User: The target is a response regulator from Bacteroidota.
Target sequence: MNENNFPNILIAEDVESNFLYLKAVLSKLNATVFWAKNGLEAVAICNPENAIDLVLMDLQMPEMNGYEATLALKKKYPELPIIAQTAFAMSDDREKAMDVGCDDYLAKPIKSKDLLFVVGKFIKF
Starting nanobody, numbered sequentially: QVQLVESGGGLVQVGGSLRLSCVVSGSIPSIYAMGWYRQAPGKRREMVADIISERYIEYAGSVKGRFTISRDNAKKTSYLQMNNVKPEDTGVYYCRLLTKNDYWGQGTQVTVSS

Here is the predicted structure of the unmutated complex.
Amino acid sequence: MNENNFPNILIAEDVESNFLYLKAVLSKLNATVFWAKNGLEAVAICNPENAIDLVLMDLQMPEMNGYEATLALKKKYPELPIIAQTAFAMSDDREKAMDVGCDDYLAKPIKSKDLLFVVGKFIKF
Amino acid sequence: QVQLVESGGGLVQVGGSLRLSCVVSGSIPSIYAMGWYRQAPGKRREMVADIISERYIEYAGSVKGRFTISRDNAKKTSYLQMNNVKPEDTGVYYCRLLTKNDYWGQGTQVTVSS
């Protein structure tokens, strides 16, 4: 249920340790955290029942990559905030993320302060 | 200046086949999705088929097994092969190109006659 009391945040990340780190940081927001291990799972988890408020999308994932998943999600949910996670902040990767509709990006390694700041642009706490 | 031009619409008998084409002109990013939507008289525009990549293709339930979407990236062209058409397939078919920007063609009429 998309209620303002508890944001529903999807983390699309294929590496468990990275997911657990991001989840721990976001727990400070009382967020309900969903985990997708690839782009196909990210698209499936973003459904009306889960009412996802924001997606942290790793652009480099197996199966359906983050660029393809972002296109799929923005087709269905144009207003859904999607924040790209990049292993390297090259201008080409940043440009491609923006071209598929990402709303912002975070370069790895993601510091907790930066994560909370960027998420805070899109979700009220 | 991105333009989408559909072709191949027309009259087709129930059970027949028709192939729609959509050609994109202009400069577009290297990563994009293409799709086909349709609108019957008095109804809302609905998705028929989307192709995000060769590995990720989605169809409306009503056309699965009968319609096939494909694309030729070198020609910036999308195709919709419509087989075993039914009266409910009648409508205006629109090509869609999705990037950060959302582009639509002007549509091509498909009419299925009994």

Model: All structures and effects described here come from computational prediction, so real binding may differ.

User: The first step swaps I to M at position 52, in the binder's CDR2. I52 rests against the target's E68, L71 and A72. What happens?

Model: The swap is predicted to be severely damaging. The model finds no reliable binding arrangement, so the new contacts are unknown. Methionine is also hydrophobic, but this helical surface may need isoleucine's compact, branched shape.

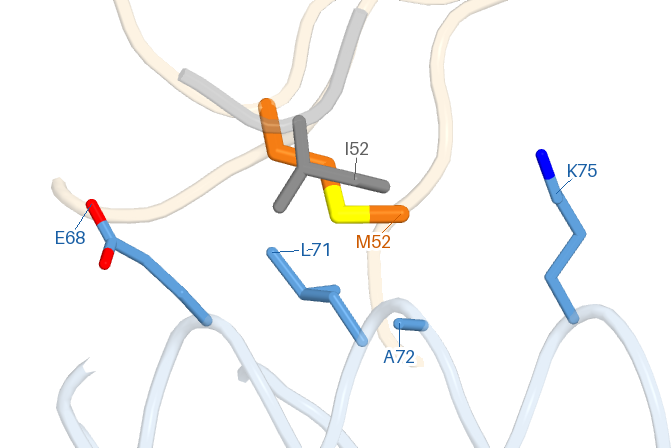
I to M at position 52 beside target E68, L71, A72 and K75, with the old side chain gray, the new one orange and target residues blue. Each close-up shows one of several predicted models, with close polar atoms joined by dashes; the text counts only contacts that most of the models share.

User: What about I to K at position 52, against the same three residues?

Model: The predicted effect is strongly negative, again without a dependable pose. Lysine could in principle pair with target E68, but putting a charge against L71 and A72 probably costs more.

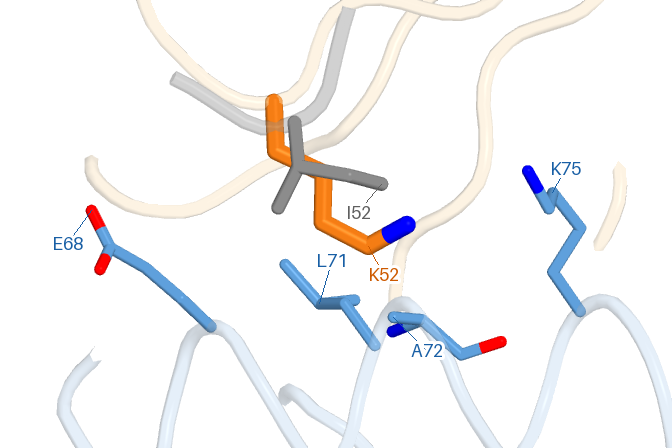
I to K at position 52, overlaid on the earlier pose, with target E68, L71, A72 and K75.

User: In CDR3, binder T99 only grazes the target's L71 and D99. How does T to G at position 99 fare?

Model: It is predicted to destabilize the complex. Glycine brushes those residues plus target V100 and G101, so the contacts explain little. The loop may become too flexible.

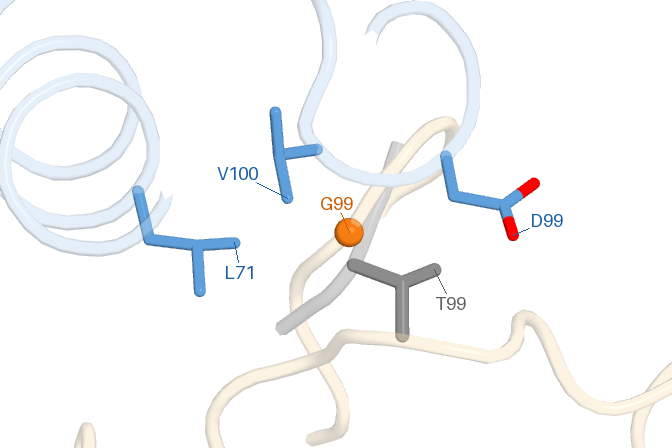
T to G at position 99, with target L71, D99 and V100.

User: Binder K100 lies against target D99, and their backbones share a hydrogen bond. What does K to F at position 100 do?

Model: It is predicted to be very damaging, leaving no credible pose. Phenylalanine could still make a backbone bond, so the likelier problem is a bulky, uncharged ring beside an acidic residue.

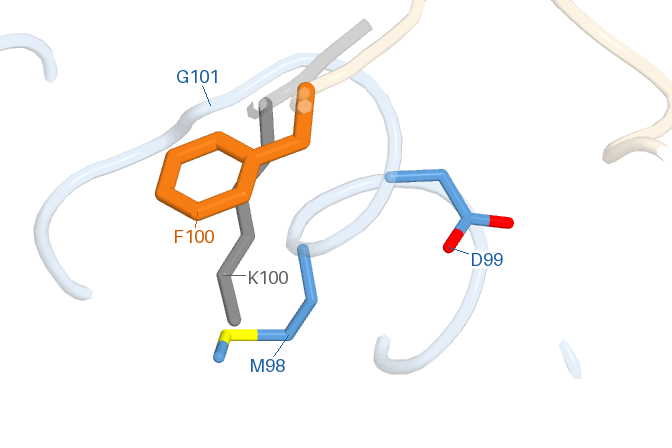
K to F at position 100, with target M98, D99 and G101.

User: And I to G at position 52, where isoleucine meets target E68, L71 and A72?

Model: This is predicted to destabilize the complex greatly, and the binder cannot be placed with confidence. Without a side chain, the hydrophobic contact is presumably lost. The starting sequence remains the working design.

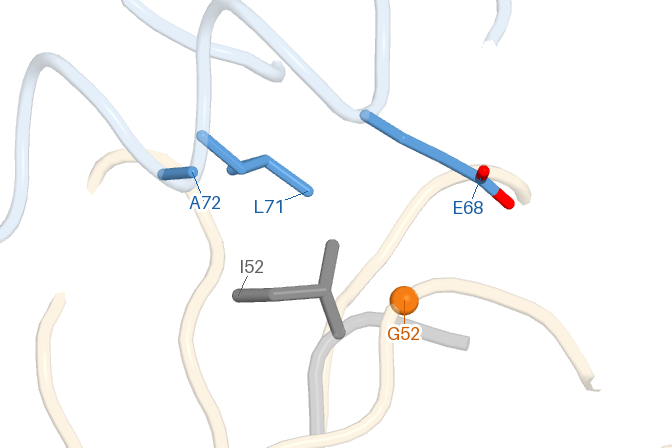
I to G at position 52, with target E68, L71 and A72.

User: L98, in the binder's CDR3, leans on target K75. What comes of L to F at position 98?

Model: The swap is predicted to be advantageous and enters the working design. F98 keeps K75 and reaches target L71 and K74, while binder R55 gains packing and a salt bridge with target E63. The broad ring probably covers more of the leucine and the lysines' hydrocarbon stems.

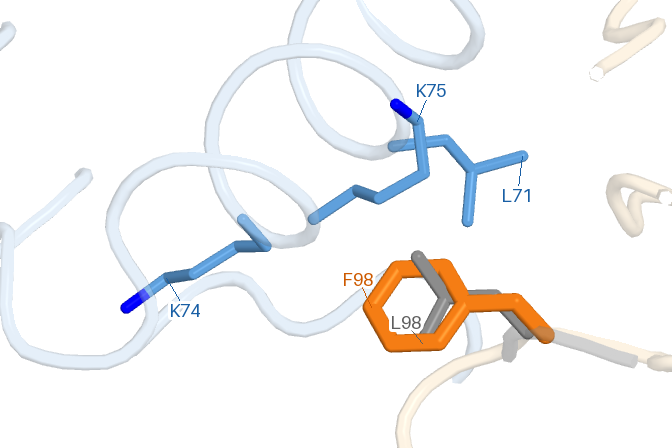
L to F at position 98, with target L71, K74 and K75.

User: In CDR1, binder I31 touches the target's Y67, K96 and V100. What about I to Y at position 31?

Model: The predicted effect is positive, so Y31 joins F98 in the working design. Tyrosine sits against Y67 and V100 but no longer packs against K96. The contacts alone don't explain the gain, though an aromatic ring may fit better beside Y67.

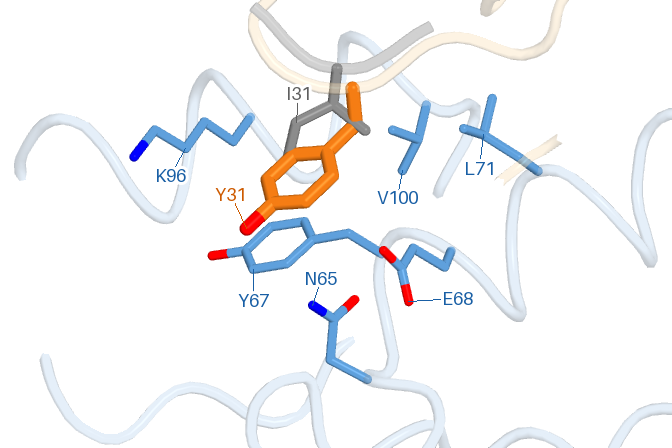
I to Y at position 31, with target N65, Y67, E68, L71, K96 and V100.

User: Binder E58, in CDR2, now forms salt bridges with target K75 and K76. What follows from E to W at position 58?

Model: Severe destabilization is predicted, with no trustworthy pose. Tryptophan removes the negative charge that complements both lysines, and its bulk may add to the cost.

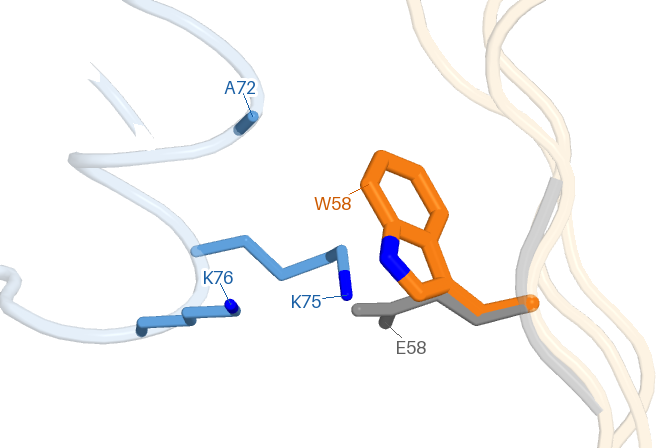
E to W at position 58, overlaid on the earlier pose, with target A72, K75 and K76.

User: Binder F98 contacts target L71, K74 and K75. What if it goes back, F to L at position 98?

Model: The reversal is predicted to be damaging. Leucine reaches only K75, which supports the idea that the ring's wider coverage helps, even with Y31 present. F98 stays.

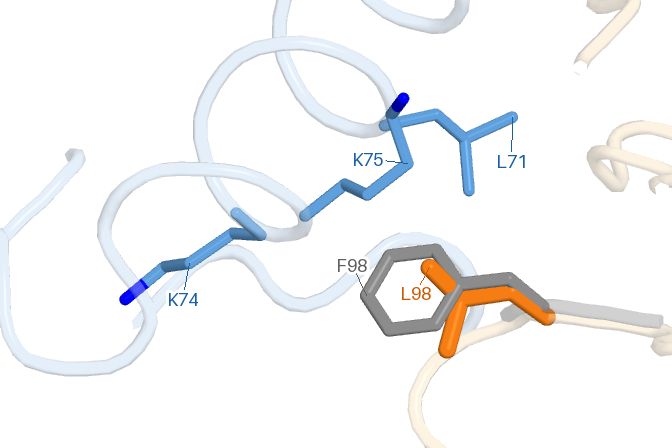
F to L at position 98, with target L71, K74 and K75.

User: S30, in the binder's CDR1, makes only glancing contact with target K96. How about S to D at position 30?

Model: It is predicted to be tolerated, with no real change, and the working design keeps serine. Aspartate forms a salt bridge with K96, but at this presumably exposed edge the pairing may only repay the cost of displacing water.

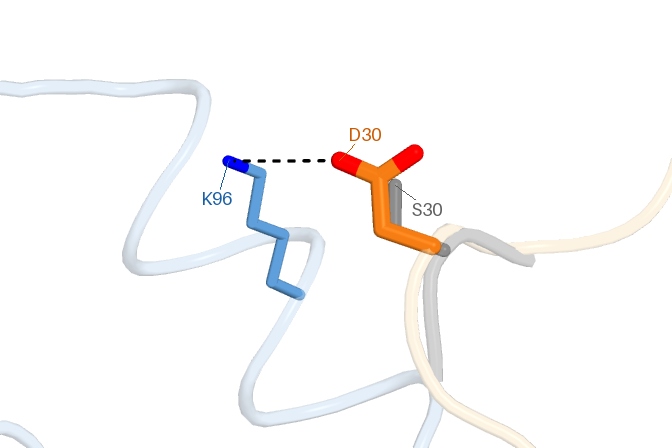
S to D at position 30, with target K96.

User: What does F to D at position 98 do, replacing the ring that lies on target L71, K74 and K75?

Model: The predicted effect is heavily negative. D98 touches K75 and forms a salt bridge with it, but loses L71 and K74. Binder D50 also stops packing against K75, as does binder K100 against target D99. Nonpolar coverage seems to matter more here than another charge pair, perhaps because binder D50 and E58 already serve K75.

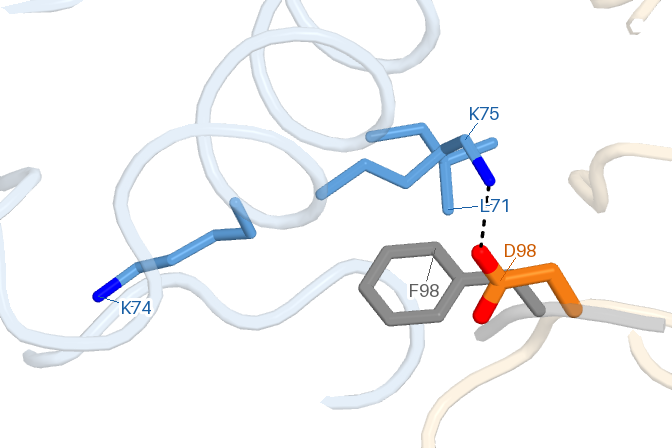
F to D at position 98, with target L71, K74 and K75.

User: Binder R55, in CDR2, lies against target E63 and forms a salt bridge with it. What about R to Q at position 55?

Model: The outcome is predicted to be neutral, and R55 stays in the working design. Glutamine only skims target L40 and E63, which suggests the salt bridge contributes little.

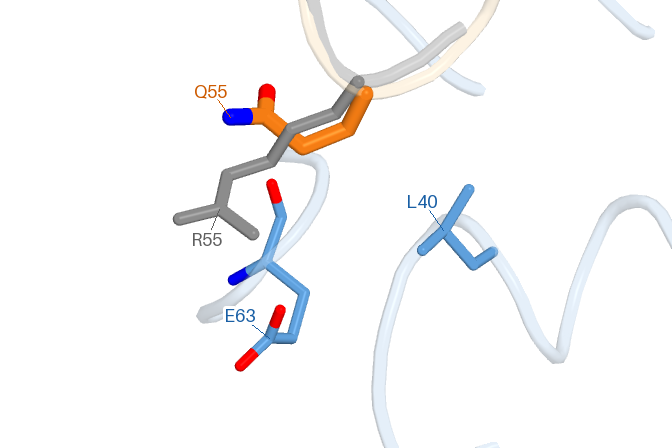
R to Q at position 55, with target L40 and E63.

User: And R to I at position 55, replacing that same partner of target E63?

Model: This is predicted to stabilize the complex, and I55 is carried forward. Isoleucine nestles against target L40, E63 and M64. Binder Y31 gains packing with target K96, S53 with E68 and Y56 with L40, while binder D50 loses packing with K75, and F98 with L71 and K74. The hydrophobic L40 and M64 probably favor a nonpolar neighbor, though the wider shifts may contribute too.

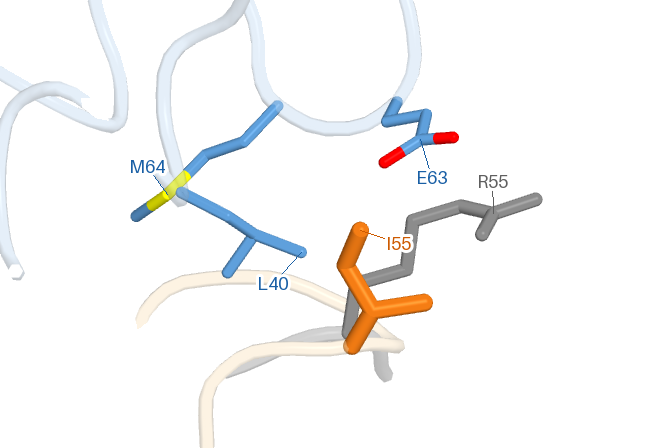
R to I at position 55, with target L40, E63 and M64.

User: Binder Y32, in CDR1, hardly contacts the target, just brushing L71. What happens with Y to R at position 32?

Model: The swap is predicted to be highly damaging, and no convincing pose emerges. So faint a contact doesn't account for that. Tyrosine may support the binder's loops, or a charge may be unwelcome near L71.

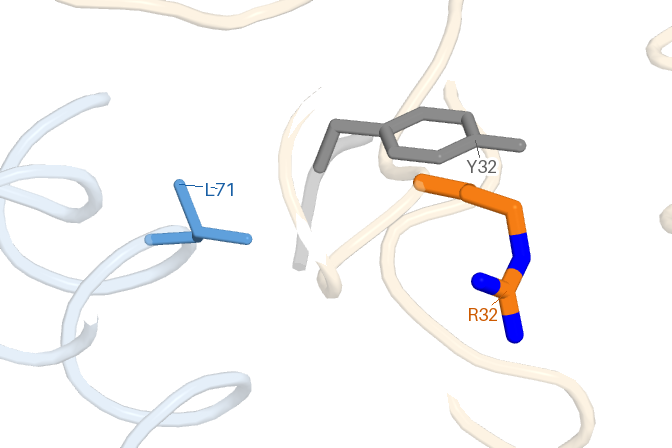
Y to R at position 32, overlaid on the earlier pose, with target L71.

User: Binder Y31 now rests on target Y67 and K96. How does Y to R at position 31 turn out?

Model: It is predicted to destabilize the complex sharply. Arginine keeps Y67 but brings its positive charge close to K96, making repulsion a likely cause. Binder S30 also loses its packing with K96, and I55 with target L40.

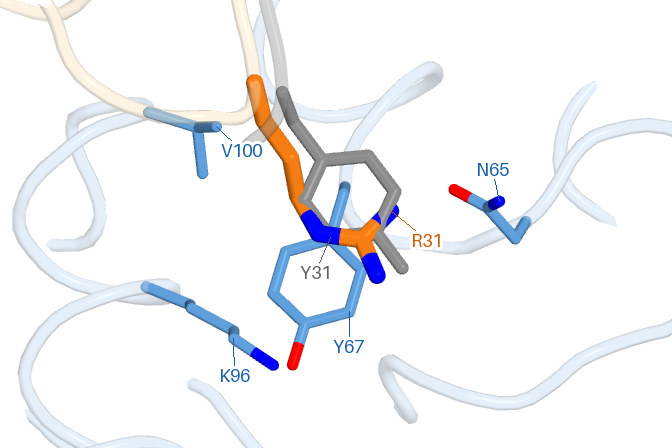
Y to R at position 31, with target N65, Y67, K96 and V100.

User: What about I to V at position 55, where isoleucine touches target L40, E63 and M64?

Model: Valine is predicted to be tolerated, performing about equally, so I55 stays. V55 packs only against L40, and binder Y56 loses its own packing there. A small branched hydrophobe beside L40 may be enough.

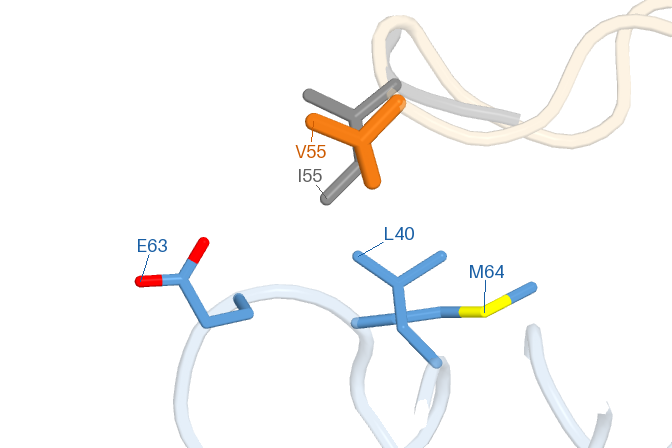
I to V at position 55, with target L40, E63 and M64.

User: Which design comes out best, and what does this target want?

Model: The best design carries I to Y at position 31, R to I at position 55 and L to F at position 98. It is predicted to be far more favorable than the start, with a confidently modelled interface.

Final sequence: QVQLVESGGGLVQVGGSLRLSCVVSGSIPSYYAMGWYRQAPGKRREMVADIISEIYIEYAGSVKGRFTISRDNAKKTSYLQMNNVKPEDTGVYYCRLFTKNDYWGQGTQVTVSS

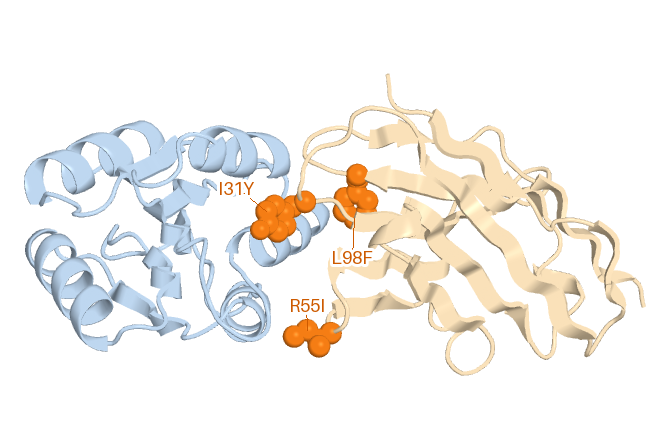
The final complex, with the target pale blue, the binder pale orange and the side chains that differ from the start as orange spheres.

The predictions favor a nonpolar center in CDR2. Binder I52 sits on target E68, L71 and A72, and none of methionine, lysine or glycine can replace it. Position 55 suits isoleucine or valine beside target L40. Binder Y56, though never varied, extends this surface across target L40, V43, M64 and A72.

They also favor aromatic rings on either side: binder Y31 against target Y67 and K96, and binder F98 against target K75, although the final model no longer has that ring packed on L71 and K74. Binder D50 and E58 supply acidic partners for K75, and binder K100 holds target D99 through packing and a backbone hydrogen bond.

The predictions argue against a positive charge at binder position 31, an acid at 98 and bulky aromatics in place of E58 or K100. Binder Y32 and T99 appear worth keeping despite their faint contacts. Extra salt bridges at the edges, to target K96 or E63, show no clear predicted benefit.